# Mutating a minibinder against the putative thiol-disulfide oxidoreductase ResA

Our target was the putative thiol-disulfide oxidoreductase ResA from a mine drainage metagenome.

Target sequence: MKPIAPLLLSAAFVLLAGCSHSASSNAPAHASVGAMEPSWSERTDKGSMLTSSSLLGKPVYVNFFASWCPPCNDEASDIETLSKRYASRGLQVVGVDVMENADKAALFGREHHLTYPLVVDDGTLRDAYQLNGLPVHVFIDADGTVHAIRIGELTKAEMVRNIRAILPSKGHA

Starting minibinder: RRRTDYNNPEDFRRFLERFLDYLEHVRRNRGDLGDDEYRRIYRFFLSQLRRFRGHGDPDEYERLFREYLRR

Predicted complex (target, then binder):
Amino acid sequence: MKPIAPLLLSAAFVLLAGCSHSASSNAPAHASVGAMEPSWSERTDKGSMLTSSSLLGKPVYVNFFASWCPPCNDEASDIETLSKRYASRGLQVVGVDVMENADKAALFGREHHLTYPLVVDDGTLRDAYQLNGLPVHVFIDADGTVHAIRIGELTKAEMVRNIRAILPSKGHA
Amino acid sequence: RRRTDYNNPEDFRRFLERFLDYLEHVRRNRGDLGDDEYRRIYRFFLSQLRRFRGHGDPDEYERLFREYLRR
């Protein structure tokens, strides 16, 4: 017979844990070129959380898509190729599935063999970027400044130009 | 995966099927839509529909999708 010893913890008292170190949000409600990106926290298609703050310090390429969107599907392999090509330069790619669910995002990721994270937007990013169509491409400097917003399908060459504009200078690390 | 052929009826069918599946998700989870949200959904559809050959009358699609979402 194995003895079971329950430890009873006495309730001491209610502690006021009222330290709001306000990391006050200086982030804008809406995106604009040349300003800080809107703050966001979204679930990936795999259920984990990804936050805009966790990406600070790195250049970010945000791709707004939906699984029903034909040009979004046509671009996906190019974005994956460039995600891998520029990873050693610090590029972070995030796909944002607009107005769909985790199953649709995961299907899109499998169909295109995507290795970068796909987040499922709850409407926050759709509204922050005032989306009226797809795809949309956002290129964010390492300091979180929105460098460019490109509406509609991009060629691979256009993607490369915008990615290179947010990469750190290669000649000096 | 091959690129979308905007002249291929099967590619149009796939686009329409995926968009109708999205509309069903909206219908089940949103209740009655306001005009602004409906216009946003329809605008997204139009931005793609215009690329397909022989897609029919955009105004007819707008009417049908409004009827579908009203259910």

Every structure and binding effect you will meet here was computed; none was measured.

## 1. H25->D and R40->I

Let's begin with a double mutant. In binder helix 1, H25 grazed the target's M99 and N101. In helix 2, R40 lay against the target's R126, one positive charge beside another.

The pair was likely an improvement, by prediction, and became the incumbent, our best design so far. I40 nestled against target M99 and R126, D25 only brushed target N101, and the binder's Y22 gained a hydrogen bond to the M99 backbone. Trading repulsion for hydrophobic contact plausibly helped, though neither mutation was tested alone.

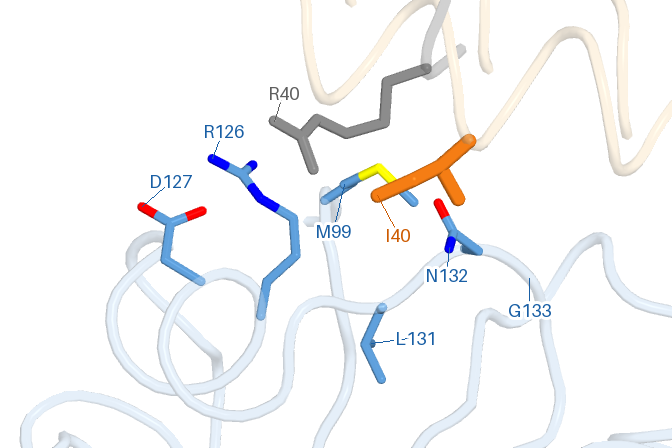
R40->I, with the old side chain gray, the new one orange, and target residues including M99 and R126 blue. Dashes in these pictures mark polar contacts in a single prediction; some don't hold up in repeat predictions, and the text doesn't count them.

## 2. R3->F

In the binder's N-terminal loop, R3 leaned on the target's D74, hydrogen-bonded to its backbone, and formed salt bridges with target D78 and E153.

The R3->F mutant's predicted grip was far looser than before, so the incumbent stayed. The mutant could not be placed reliably on the target, leaving us no new contacts to read. Presumably this acidic patch needed a charged partner, which phenylalanine could not supply.

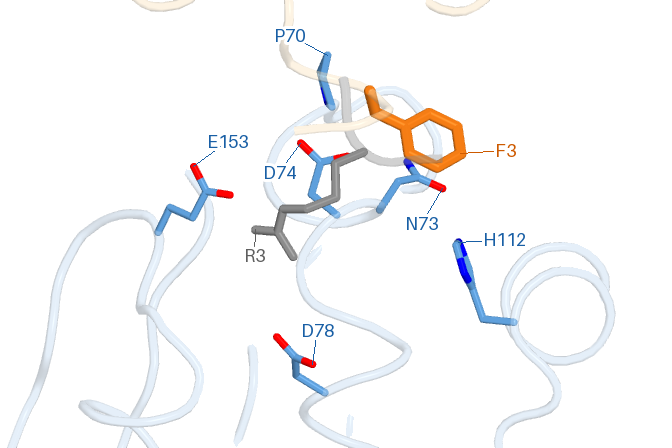
R3->F laid onto the earlier pose, near target D74, D78 and E153.

## 3. R18->E, D36->P and I40->F

Here, R18 in binder helix 1 rested on the target's W68. In helix 2, D36 had no lasting target contact, while I40 touched target M99 and R126.

This mutant was predicted to bind about as strongly as the incumbent, and was set aside. E18 merely skimmed W68, P36 stayed out of contact, and F40 reached target M99 and the loop from L131 to L134. Gains and losses may have cancelled, or each change may have mattered little.

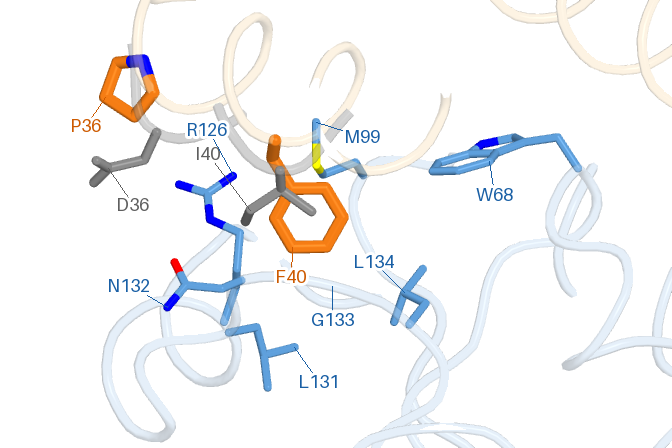
I40->F and D36->P, with target M99, R126 and L131 through L134.

## 4. S47->Y

Farther along binder helix 2, S47 made no steady contact with the target.

S47->Y was computed to be a step forward, and was carried on. The tyrosine lay against target G133 and L134, although the binder's R3 lost its hydrogen bond to the target's D74 backbone. The larger side chain probably covered surface that serine could not reach; glycine leaves room for a ring to approach the backbone.

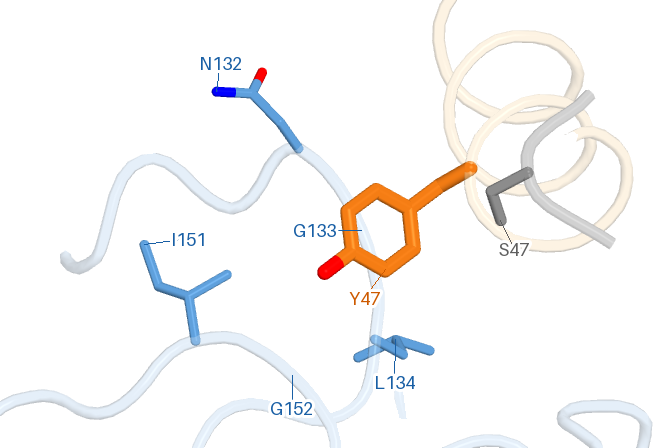
S47->Y beside target N132, G133 and L134.

## 5. Y22->H

Now consider Y22 in binder helix 1. It sat against target W68, M99 and E100, and hydrogen-bonded to the M99 backbone.

The mutant's modelled hold on the target was looser than before, and tyrosine stayed. H22 still touched W68 and M99, but the E100 contact and the hydrogen bond disappeared, as did the contact between binder F44 and target R126. A smaller, more polar ring seemingly fitted this largely hydrophobic patch less well.

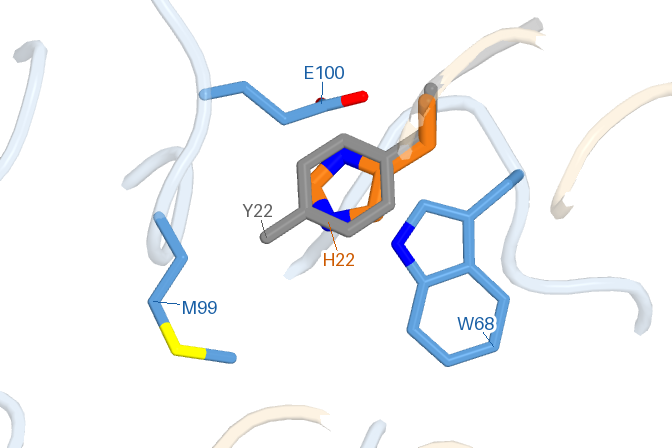
Y22->H among target W68, M99 and E100.

## 6. R2->K, R3->Y and R51->K

In the binder's opening loop, R2 grazed target D74, while R3 touched D74 and paired with target D78 and E153. R51, in binder helix 2, also paired with E153.

This mutant was expected to bind far more weakly than the incumbent, and was dropped. Both lysines preserved the old contacts. Y3 lay against target P70, N73 and D74, with a backbone hydrogen bond to D74, but the position's salt bridges were gone. That loss was the natural suspect, given R3->F, although the mutations came together and contacts shifted elsewhere too.

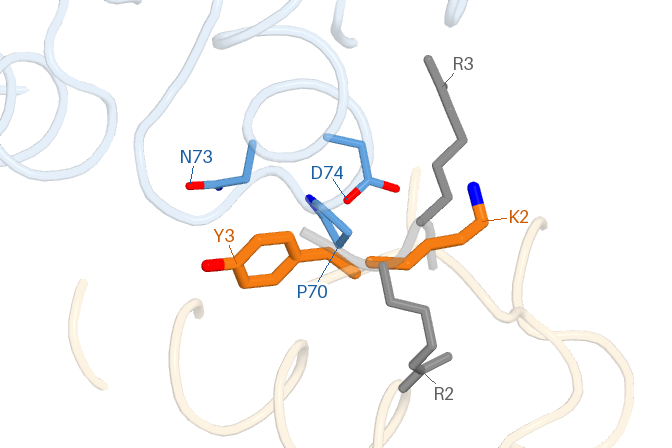
R3->Y and R2->K near target P70, N73 and D74, with the old binder laid onto the new pose.

## 7. I40->L and Q48->N

Both mutations fell in binder helix 2. I40 touched target M99 and R126; Q48 met target W68, P70 and P71 and hydrogen-bonded to the target's L134 backbone.

The predictions made this a wash, so the incumbent stood. L40 kept the same partners, and the shorter N48 lost P71 but held the hydrogen bond. Binder E37 and F44 lost their contacts with target R126, yet these conservative swaps apparently preserved enough.

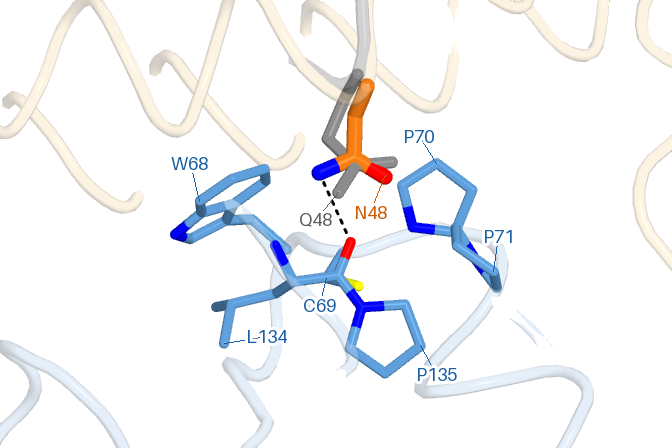
Q48->N with target W68, P70, P71 and L134.

## 8. Y22->F, N29->D, D36->R and F65->I

In binder helix 1, Y22 still touched target W68, M99 and E100, and N29 brushed target N101. Binder D36 in helix 2 and F65 in helix 3 had no steady target partners.

This mutant's predicted grip was tighter than before, making it the incumbent. F22 kept the ring contacts without the hydrogen bond to M99, suggesting that the hydroxyl was dispensable. D29 hydrogen-bonded to N101, R36 formed a salt bridge with target D127 despite nearing target R126, and I65 remained out of contact. The new polar links may have helped, but no mutation could take sole credit.

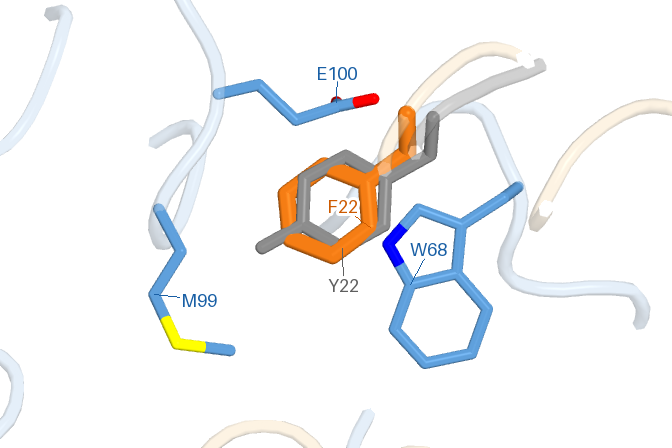
Y22->F beside target W68, M99 and E100.

## 9. R3->F, F44->Y and F52->S

The binder's R3 now touched target D74 and paired with target E153. F44, in binder helix 2, sat among target W68, V98, M99, R126 and L131 through L134, while F52, in a binder loop, rested on target P70.

Predicted binding was far weaker than the incumbent's, and nothing was kept. No trustworthy bound arrangement emerged. Since R3->F had already done that alone, we could say little about the other two mutations.

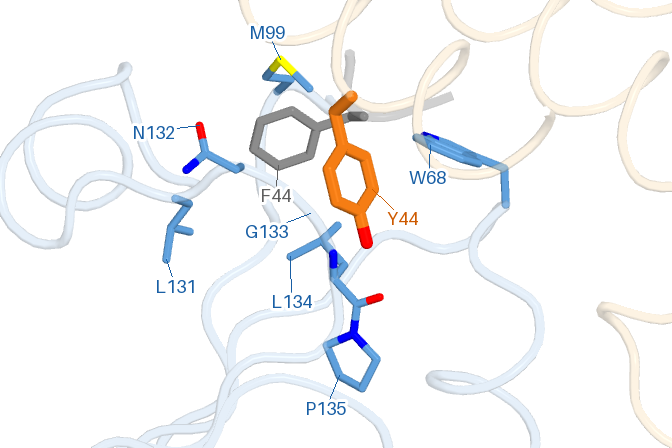
F44->Y laid onto the earlier pose, with target W68, M99 and L131 through P135.

## 10. F19->Y

F19, in binder helix 1, leaned against the target's W68.

F19->Y was a likely setback in the predictions, so phenylalanine remained. Y19 still touched W68. Elsewhere, binder D25 lost a hydrogen bond to target N101, binder R43 stopped resting on target N132, and binder R30 approached the like-charged target R126. The hydroxyl may have been awkward to bury, but the local contacts did not explain the result.

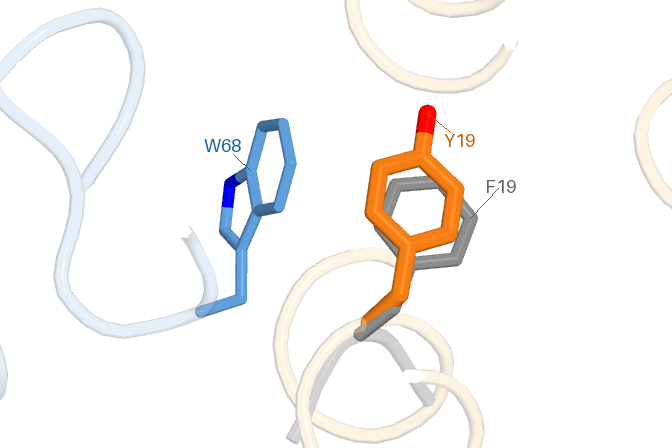
F19->Y next to target W68.

## 11. E24->D

E24, also in binder helix 1, had no persistent contact with the target.

The mutant's computed grip was about as tight as before, and the incumbent stayed. D24 made no steady contact either. Shortening a side chain outside the interface, with its charge intact, probably changed little for the target.

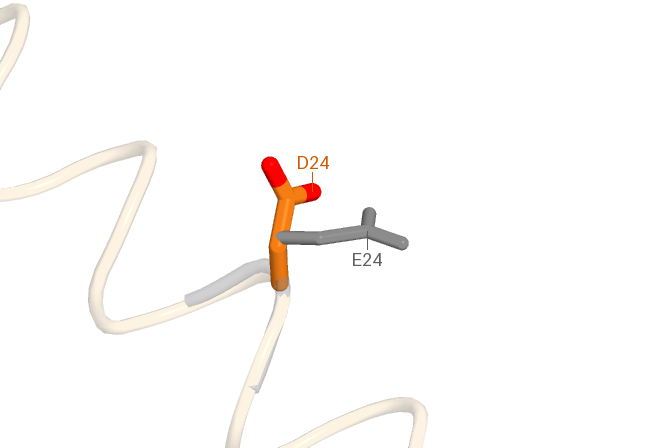
E24->D, with no target residue near enough to draw.

## 12. R14->E

Next came a charge reversal at R14, another residue of binder helix 1 without a steady target partner.

This mutant was predicted to bind about as strongly as the incumbent, and was not adopted. E14 found no partner, and binder R18 lost a hydrogen bond to target N73. The position was presumably too remote for its charge to matter much.

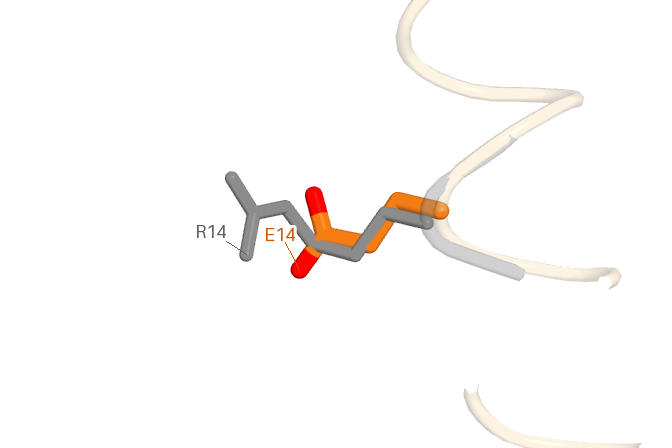
R14->E, with no target residue within drawing distance.

## 13. F15->W

F15, one place along binder helix 1, lay against target W68 and P70.

F15->W was predicted to be a large setback, and was discarded. Notice that W15 touched the same residues. The losses lay elsewhere: binder I40 and L-shaped neighbours aside, the binder's I40 and F44 both left target M99, and its D25 lost the hydrogen bond to target N101. The bulkier ring may have levered the helices out of position.

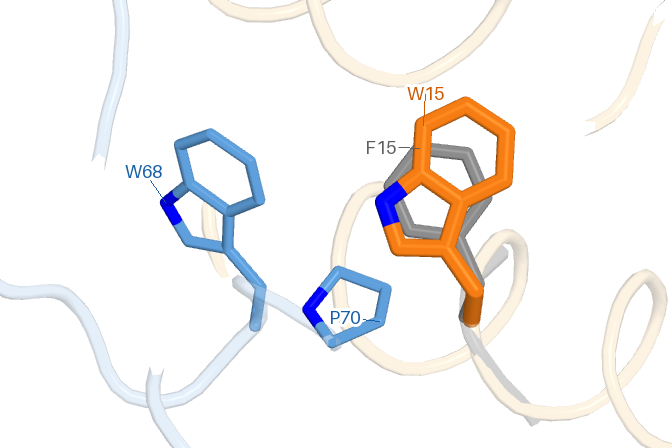
F15->W against target W68 and P70.

## 14. Y38->F, Y42->F and F44->L

In binder helix 2, Y38 and Y42 had no steady target contacts, whereas F44 met target W68, V98, M99, R126 and L131 through L134.

The mutant's modelled grip was tighter than before, and it became the incumbent. L44 kept W68 and L131 through L134 but gave up the rest, while binder R43 gained a hydrogen bond to the L131 backbone. Perhaps leucine let the helix settle against that loop. F38 and F42 stayed out of contact, but could have acted through the binder's fold.

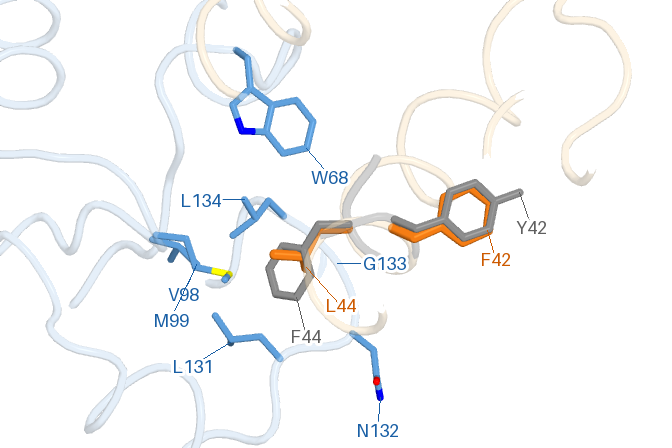
F44->L and Y42->F, with target W68, V98, M99 and L131 through L134.

## 15. R18->E

In binder helix 1, R18 touched target W68 and hydrogen-bonded to target N73.

This mutant was expected to bind about as strongly as the incumbent, which stayed. E18 kept W68 but lost N73; binder R3 also lost its salt bridge to target D78, and binder D25 its hydrogen bond to target N101. Apparently none of those links was decisive.

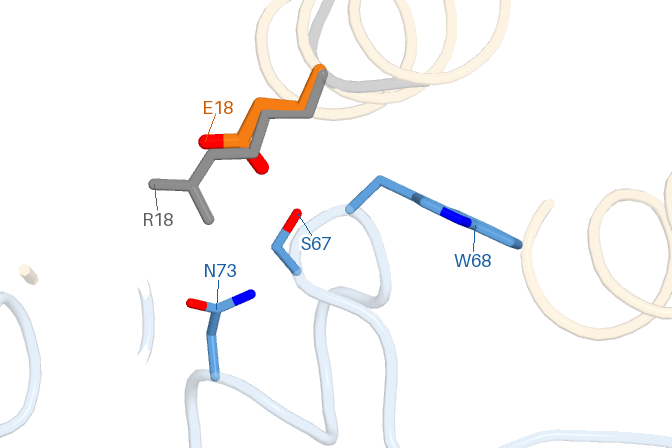
R18->E near target S67, W68 and N73.

## What the target wanted

The best design was mutant 14, predicted to bind far better than the start, with a confidently modelled interface. It carried Y22->F, H25->D, N29->D, D36->R, Y38->F, R40->I, Y42->F, F44->L, S47->Y and F65->I.

Final sequence: RRRTDYNNPEDFRRFLERFLDFLEDVRRDRGDLGDREFRIIFRLFLYQLRRFRGHGDPDEYERLIREYLRR

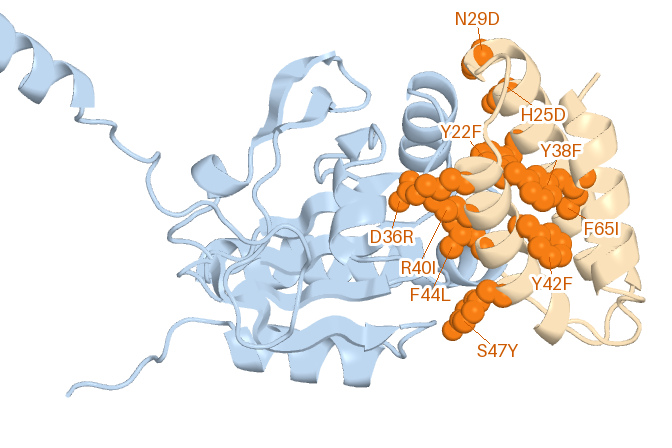
The final complex, with the target pale blue, the binder pale orange, and side chains that differ from the start as orange spheres.

So what should you take away? The predictions favored a hydrophobic face over the target's W68, P70, M99 and L131 to L134 loop. On the binder, that meant phenylalanines at 15, 19 and 22, a nonpolar residue at 40, leucine at 44 and tyrosine at 47, though the gains at 22, 40 and 44 came only alongside other mutations.

Around that face, they favored arginine at binder position 3 for the acidic patch at target D74 and E153. The best design also had an amide at 48 for the target's L134 backbone, aspartates at 25 and 29 facing target N101, and arginine at 36 facing target D127. They disfavored an aromatic ring at binder position 3, extra bulk at 15, and more polar rings such as tyrosine at 19 or histidine at 22.